# Side-chain changes in a minibinder against an ascorbate-specific EIIB protein

The target is the ascorbate-specific PTS system EIIB component of Shigella dysenteriae serotype 1.

Target sequence: MTVRILAVCGNGQGSSMIMKMKVDQFLTQSNIDHTVNSCAVGEYKSELSGADIIIASTHMAGEITVTGNKYVVGVRNMLSPADFGPKLLKVIKEHFPQDVK

Starting binder sequence: SRRRLIRRLRRLLRSRRFRRYLRGLARDDDFSPELRRVLRAIVRNPGTAAWARPVLRLNDDDFDTLADAVDVFARANGLPQ

Modelled complex:
């Protein structure tokens, strides 16, 4: 079992690739079994079925609706592991403990 | 190190593809205003003297983001770390 992270960004280009890399590095260093994808804010609905945790800026997070065992994490700075990391770990440890190595 | 990144940037700035990549990043609102300003300085003035100090003065998050941006480009283009 692998927790599936979706990073929702405002631009689907350069920053999305960097966000993927930063989240991937952080979760690897945290010993979490995971996958990471990203998408632009206009495309997130089609990506929800493949995601367990959706990470987005606080503003966008308030507009994302999920059902089932999915969780939305709103962060101030998507490019700062100091900002997104503790919030992401809290959700993973509470709801996906099986993916903690 | 920050000095290692500056040397890497100097080398990569000889590439039109890399300069185009950085110009695209400089327009991306997901980056901080400070980082975008530094990216513009690098692209406009590829001579190291114009942008080295601004790079050295970036906060840790922005510096790490710039380093990661370079790594993304290098991986996409089969370049050494």
């Amino acid at each position: 079992m692998t927790v599936r992270i979706l990073a929702v960004c405002g631009n689907g280009q350069g920053s999305s690739m960097i966000m993927k890399m930063k989240v991937d590095q952080f979760l690897t260093q945290s010993n979490i079994d995971h996958t990471v994808n990203s998408c632009a804010v206009g495309e997130y609905k089609s990506e929800l079925s493949g995601a367990d945790i959706i990470i987005a800026s606080t503003h966008m997070a308030g507009e994302i609706t999920v059902t089932g065992n999915k969780y939305v994490v709103g962060v101030r700075n998507m490019l700062s592991p100091a900002d997104f990391g503790p919030k992401l770990l809290k959700v993973i440890k509470e709801h996906f403990p099986q993916d903690v190595k | 190190s920050r000095r290692r990144l500056i040397r890497r940037l100097r080398r990569l700035l000889r590439s039109r593809r890399f300069r185009r990549y950085l110009r695209g990043l400089a327009r991306d609102d997901d980056f901080s205003p400070e980082l975008r300003r530094v990216l513009r300085a690098i692209v406009r003035n590829p001579g190291t003297a114009a942008w080295a100090r601004p790079v050295l003065r970036l906060n840790d998050d922005d510096f790490d983001t710039l380093a990661d941006a370079v790594d993304v480009f290098a991986r996409a283009n089969g370049l050494p770390q």

All structures and outcomes here are computed predictions, and none has been confirmed by experiment.

## 1. D30A and F31Q

What happens when D30A and F31Q alter a binder loop, where Asp30 hydrogen-bonds to target Ser15 and touches Met19, and Phe31 rests against target Ser15, Ile18 and Leu79?

The mutant comes out far behind the starting sequence, which remains the working design. The prediction finds no reliable placement for it. Losing a hydrogen bond and a nonpolar ring together may unseat the loop, but neither change can be singled out.

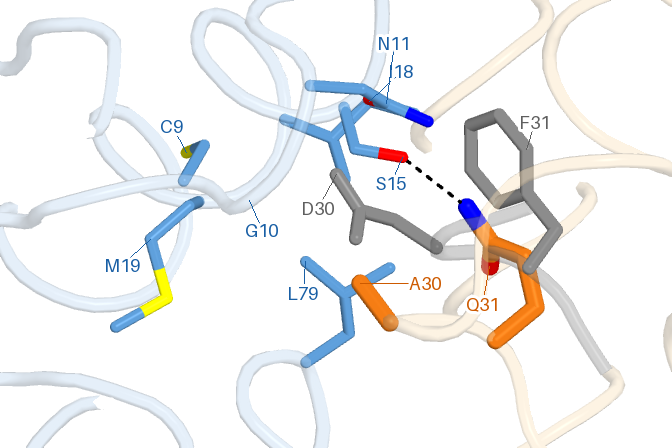
D30A and F31Q, with old side chains in gray, new ones in orange, and target residues including Ser15, Ile18 and Leu79 in blue. Dashes in these pictures mark polar contacts in a single prediction; the discussion ignores those that don't recur across predictions.

## 2. D30T

What does D30T alone do to the binder loop's hold on target Ser15 and Met19?

The score is about level, and the working design stays. Binder Thr30 keeps the hydrogen bond to target Ser15 and touches Leu79 in place of Met19. A hydroxyl apparently serves as well as a negative charge here.

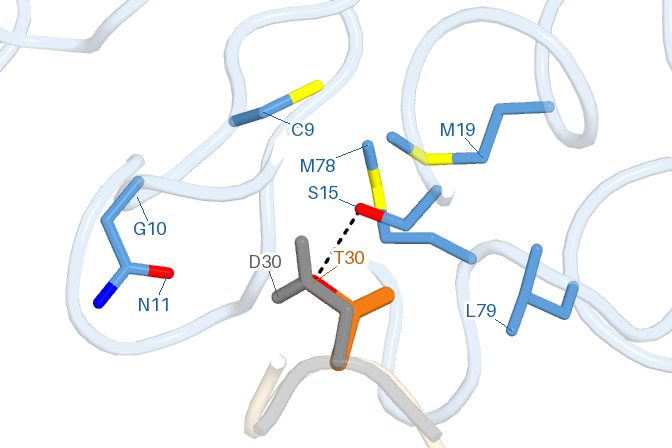
D30T beside target Ser15, Met19 and Leu79.

## 3. D30E, F31L and V55L

How do D30E, F31L and V55L fare, given that the two loop residues cover target Ser15, Ile18, Met19 and Leu79, while binder Val55 in helix 4 has no lasting target contact?

This mutant is superior by the score and becomes the working design. Binder Glu30 hydrogen-bonds to the backbone of target Gly10 while still lying against Ser15 and Met19. Binder Leu31 only grazes target Ser15 and Leu79, and binder Leu55 stays off the interface. Glutamate's longer reach may help, though the gain belongs to the three changes together.

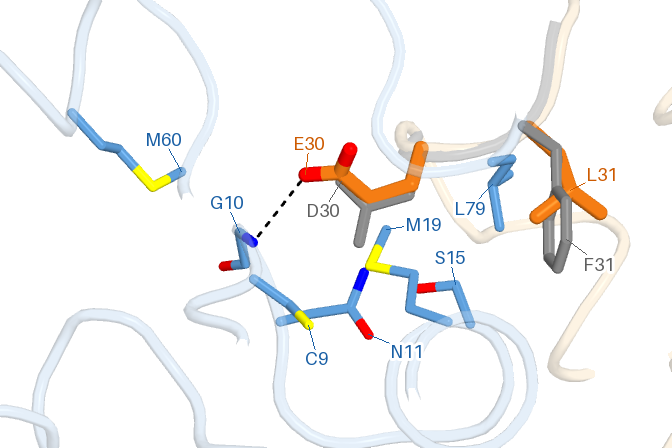
D30E and F31L with target Gly10, Ser15, Met19 and Leu79.

## 4. D61L

Binder Asp61, in helix 5, now only brushes target Ser80. What does D61L do?

The mutant is expected to be a stronger binder, and the change is carried forward. Binder Leu61 settles against target Ser80, and binder Arg75 gains contact with target Met21. Leucine may offer closer packing without the cost of stripping water from a charged group.

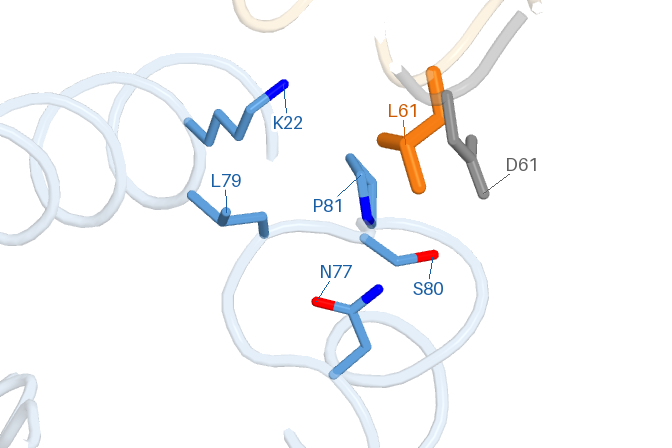
D61L near target Asn77, Leu79 and Ser80.

## 5. E30H and V72L

What follows from E30H, at the loop's contact with target Gly10, Ser15 and Met19, plus V72L, where helix 5 meets target Met17, Ile18 and Met21?

The pair comes out slightly behind in the prediction and is dropped. Binder His30 keeps the bond to target Gly10 and trades Ser15 for Gln13. Binder Leu72 keeps valine's partners, but binder Asp71 and Arg75 lose target Met21, perhaps because the larger side chain nudges the helix.

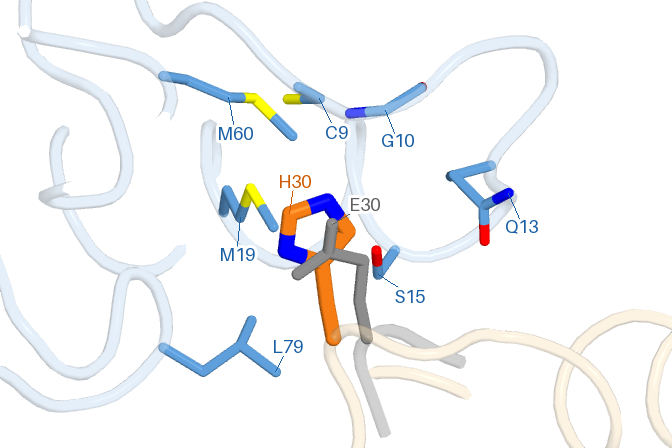
E30H with target Gly10, Gln13, Ser15 and Met19.

## 6. E30L and T65D

Binder Glu30 hydrogen-bonds to target Gly10, and binder Thr65 in helix 5 to target Lys22. How does the design respond to E30L and T65D?

It is far inferior by the score, with no dependable bound arrangement. Leucine's side chain cannot hydrogen-bond, while aspartate suits helices poorly and adds charge to an already acidic stretch. Either could be responsible, and neither is kept.

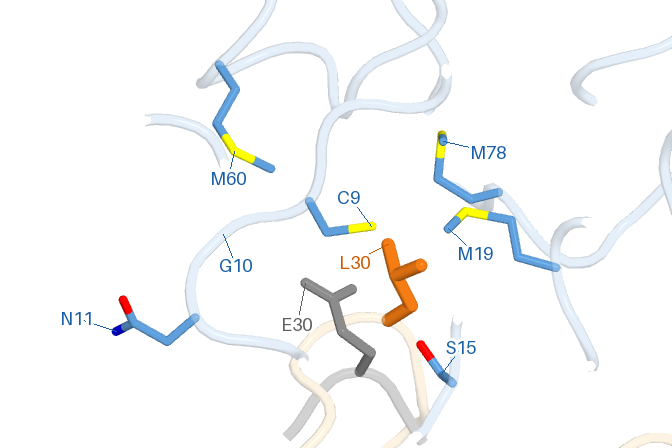
E30L with target Gly10, Ser15 and Met19.

## 7. E30W, D68Y and A69W

What do E30W, D68Y and A69W bring, replacing the glutamate bonded to target Gly10, the helix 5 aspartate salt-bridged to target Lys22, and the alanine against target Ile18?

A much weaker binder is expected, so the working design stands. The model cannot place this mutant with confidence. Crowding is plausible, since tryptophan needs far more room than alanine, but the salt bridge is removed too.

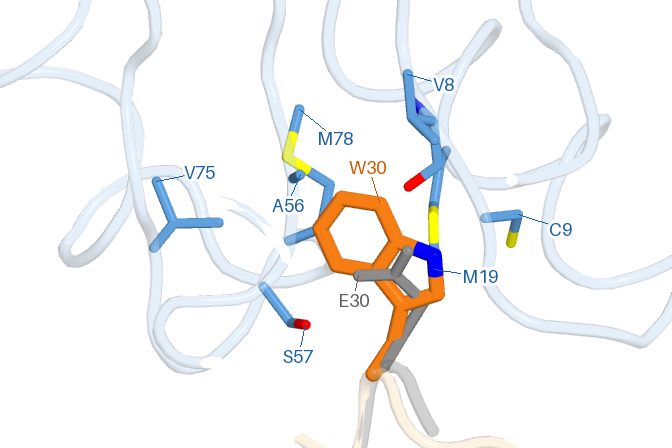
E30W, with the old binder laid onto the new pose, near target Val8, Cys9, Met19 and Met78.

## 8. D29E, E30F and D68T

What about D29E, E30F and D68T, where binder Asp29 skims target Asn11, binder Glu30 bonds to target Gly10, and binder Asp68 meets target Met21 and Lys22?

The prediction is roughly a tie, and nothing is adopted. Binder Glu29 has no steady partner and Phe30 makes only glancing contacts. Binder Thr68 lies against target Ile18, Met21 and Lys22, while binder Asp64 takes over the salt bridge. Gains on the helix may offset losses in the loop.

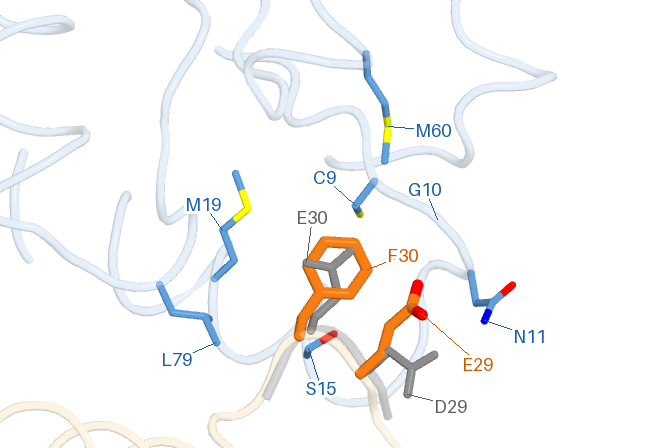
E30F and D29E near target Gly10, Asn11, Ser15 and Met60.

## 9. E30H, D64W and T65K

How do E30H, D64W and T65K play out, when binder Glu30 bonds to target Gly10, and target Lys22 is brushed by binder Asp64 and hydrogen-bonded by binder Thr65?

The mutant falls far behind and is set aside, its position on the target uncertain. E30H appeared in mutant 5 with little harm, which casts suspicion on the helix changes. The new lysine could repel target Lys22, and the tryptophan could crowd it.

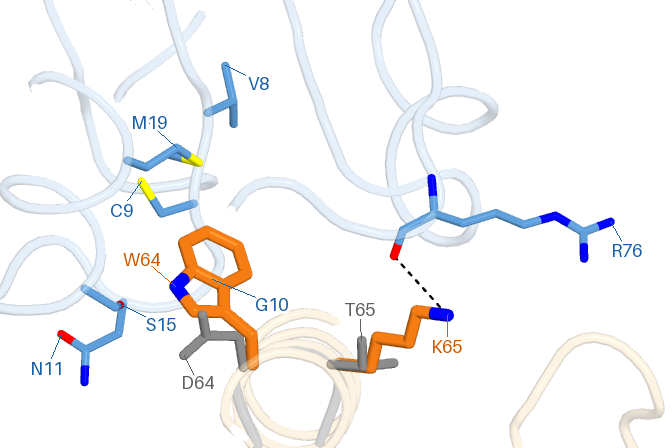
D64W and T65K, with the old binder laid onto the new pose, near target Cys9, Asn11, Ser15 and Arg76.

## 10. D71Q

Binder Asp71 in helix 5 leans on target Met21. What is the effect of D71Q?

The score hardly moves, so the working design is unchanged. Binder Gln71 keeps that contact and adds a hydrogen bond to target Gln25. Meanwhile the binder loop loses hydrogen bonds to target Gly10 and Asn11, which may cancel the benefit.

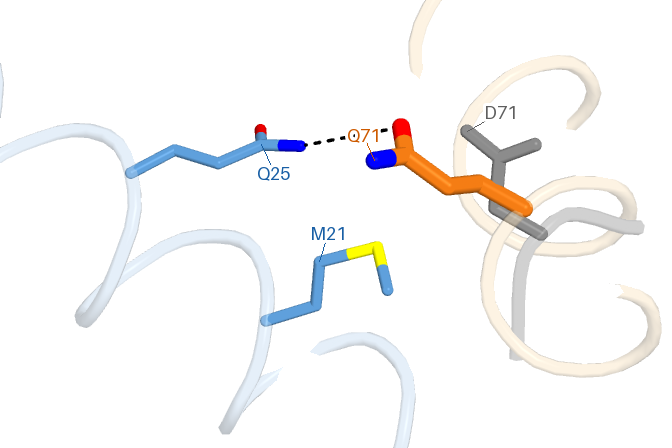
D71Q with target Met21 and Gln25.

## 11. D68T and D71Q

What if D68T and D71Q are combined, replacing two aspartates that touch target Met21, the first also salt-bridged to target Lys22?

The combination comes out ahead in the prediction and becomes the working design. Binder Thr68 contacts target Ile18, Met21 and Lys22, and binder Gln71 bonds to target Gln25. Binder Asp64 picks up the salt bridge, and binder Leu25 reaches target Ile18.

Threonine's methyl group probably suits this largely nonpolar patch better than a carboxylate does. D68T is all that separates this mutant from mutant 10, yet mutant 8 carried it without a net gain, so its value seems to depend on the accompanying changes.

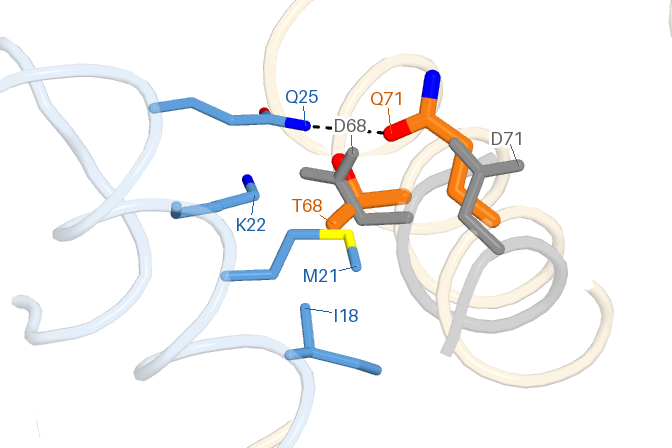
D68T and D71Q with target Ile18, Met21, Lys22 and Gln25.

## 12. L31G and T68K

Binder Leu31 lightly touches target Ser15 and Leu79, and binder Thr68 sits on target Ile18, Met21 and Lys22. Where do L31G and T68K lead?

They give a design expected to bind much more weakly, with no trustworthy pose, and both are discarded. Glycine may loosen the loop, while lysine would put a positive charge beside target Lys22.

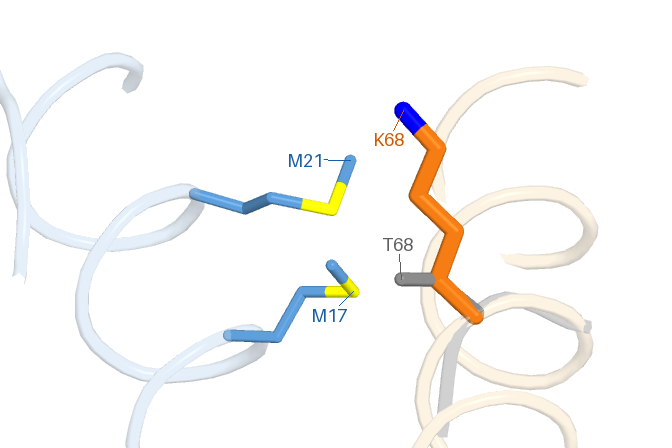
T68K, with the old binder laid onto the new pose, near target Met17 and Met21.

## 13. L31Y, D64Y and A69Y

What comes of L31Y, D64Y and A69Y, at positions that respectively graze target Ser15 and Leu79, pair with target Lys22, and touch target Ile18?

By the score, the result is far inferior to the working design. No convincing complex emerges. As in mutant 7, a large ring replaces binder Ala69 and a salt bridge is removed, so crowding and lost charge pairing cannot be told apart.

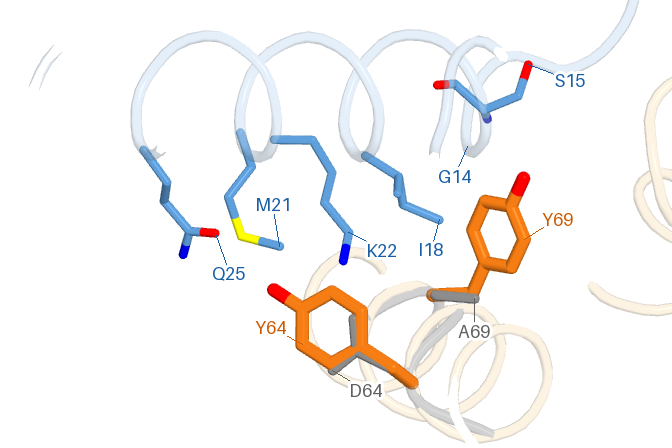
A69Y and D64Y, with the old binder laid onto the new pose, near target Ile18, Met21 and Lys22.

## 14. L61E

How does L61E affect the spot where binder Leu61 rests on target Ser80?

The mutant comes out behind, and leucine stays. Binder Glu61 keeps the contact and even hydrogen-bonds to target Ser80, while binder Glu30 loses target Met19. The added bond may not repay the cost of confining a long, charged side chain.

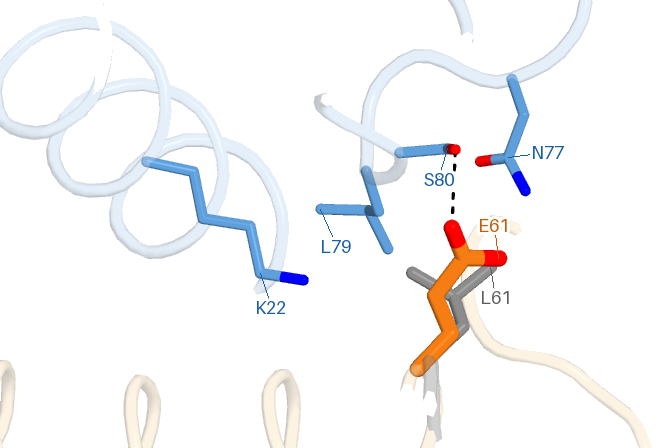
L61E near target Asn77, Leu79 and Ser80.

## 15. L31K

What does L31K do on its own, at a loop residue in light contact with target Ser15 and Leu79?

Predicted binding is much weaker, and the change is rejected. The model no longer settles on a placement. Leucine's sparse contacts do not explain so large a loss, but the position may need a nonpolar side chain to hold the loop in shape.

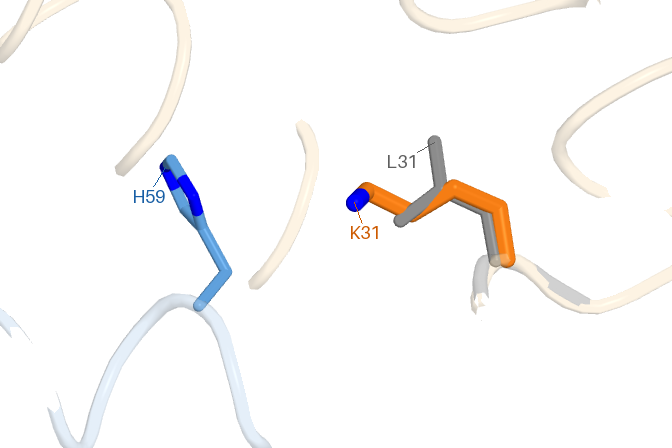
L31K, with the old binder laid onto the new pose, near target His59.

## 16. L12R

Binder Leu12 lies in helix 1 and makes no persistent target contact. What happens with L12R?

The mutant lands far behind in the prediction and is not kept. Binder Arg12 also stays off the target, yet hydrogen bonds from helix 5 to target Lys22 and Gln25 vanish as the loop gains others to target Gly10 and Gly14. The charge may disturb the binder's own packing and shift the interface indirectly.

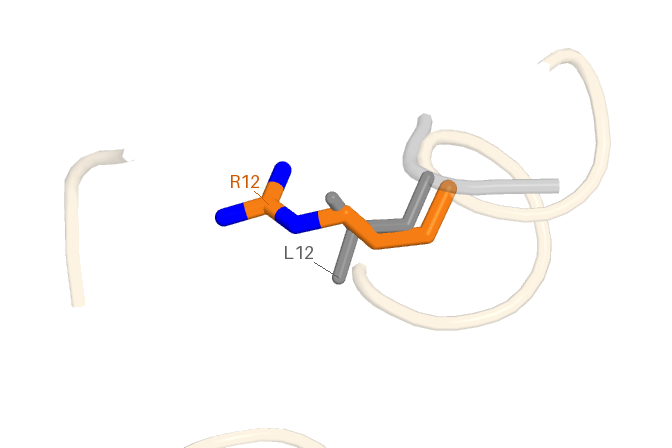
L12R, with no target residue close enough to be drawn.

## 17. E30S

Binder Glu30 now lies against target Ser15 and Met19. How does E30S compare?

Expected binding is about the same, and glutamate is retained. Binder Ser30 hydrogen-bonds to target Ser15 and binder Asp28 gains a bond to the backbone of target Gly14, while binder Asp64 loses its salt bridge. As in mutant 2, a small hydroxyl side chain seems sufficient.

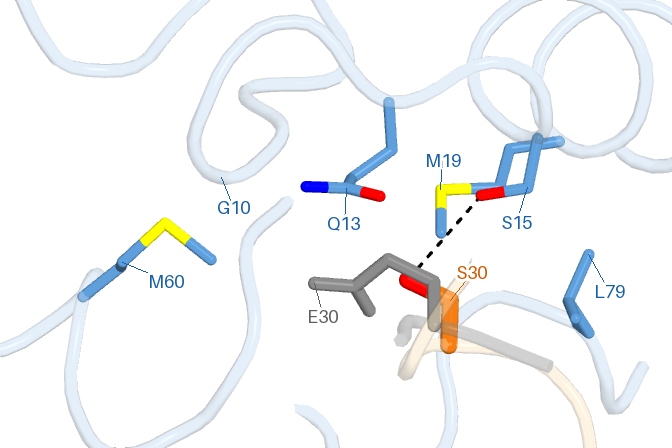
E30S with target Gln13, Ser15 and Met19.

## 18. R16A, L61D and R75Q

What is the joint effect of R16A, off the interface in helix 2, L61D, at the contact with target Ser80, and R75Q, where helix 5 skims target Met21?

The mutant scores about even with the working design, which stays. Binder Asp61 touches and hydrogen-bonds to target Ser80, and binder Gln75 rests on target Met21. Leucine beat aspartate in mutant 4, so either the other changes compensate or that advantage depends on context.

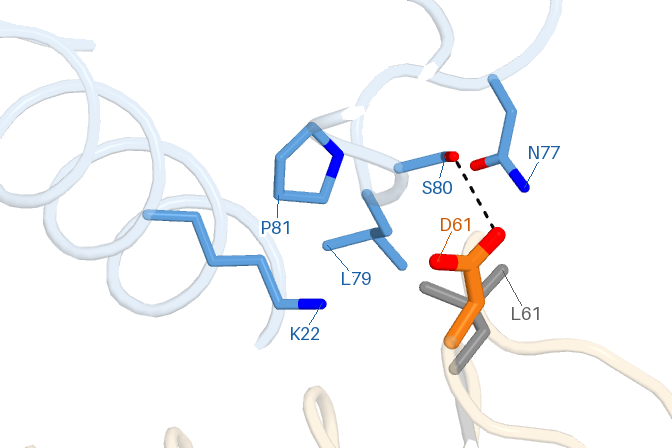
L61D near target Asn77, Leu79 and Ser80.

## 19. D64R and R75Y

Binder Asp64 forms a salt bridge with target Lys22, and binder Arg75 just reaches target Met21. What do D64R and R75Y do?

The prediction shows little difference, and neither is adopted. Binder Arg64 and Tyr75 only brush those same partners. Binder Thr65 gains packing against target Lys22 and binder Glu30 regains its bond to target Gly10, which may make up for the missing salt bridge.

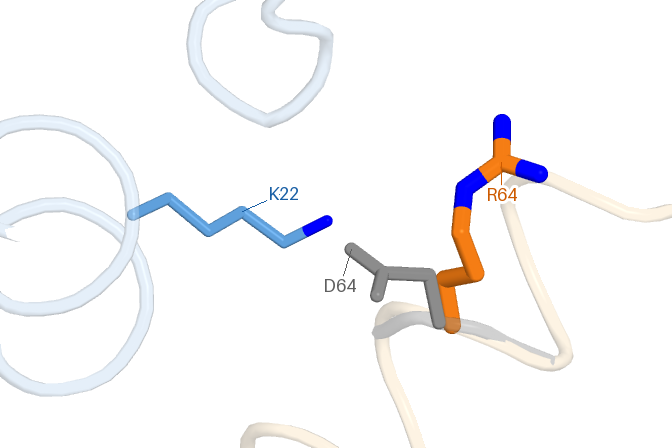
D64R beside target Lys22.

## What does this target want from a binder?

The best design overall is mutant 11, far superior to the start by the score. It carries D30E, F31L, V55L, D61L, D68T and D71Q.

Its sequence: SRRRLIRRLRRLLRSRRFRRYLRGLARDDELSPELRRVLRAIVRNPGTAAWARPLLRLNDLDFDTLATAVQVFARANGLPQ

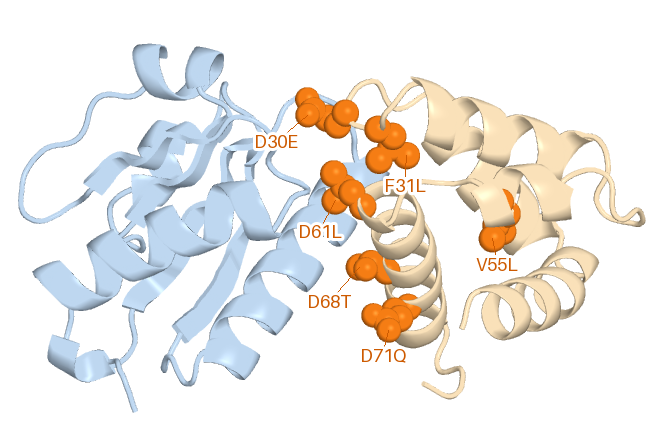
The whole final complex, with the target in pale blue, the binder in pale orange, and side chains that differ from the start as orange spheres.

The predictions favor compact side chains where binder helix 5 crosses target Met17, Ile18 and Met21, namely the binder's Thr68, Ala69 and Val72, with its Leu25 joining from helix 2. Polar partners line this patch: binder Thr65 and Asp64 for target Lys22, and binder Gln71 for target Gln25. The salt bridge appears dispensable, and Gln71 brings a gain only alongside Thr68. At binder position 61, facing target Ser80, leucine is preferred to glutamate and, less consistently, to aspartate.

In the binder loop, Asp28 supplies hydrogen bonds to target Ser15, though no mutant tests it. Binder position 30 accepts acidic or small hydroxyl side chains, while position 31 appears to need a nonpolar one such as leucine or phenylalanine.

The clearest things to avoid are lysine at binder position 31 and arginine at position 12, each very costly in the prediction despite replacing a residue with little or no target contact. On the less certain evidence of combined changes, the predictions also disfavor large rings at binder position 69, either charge at 65, and lysine at 68.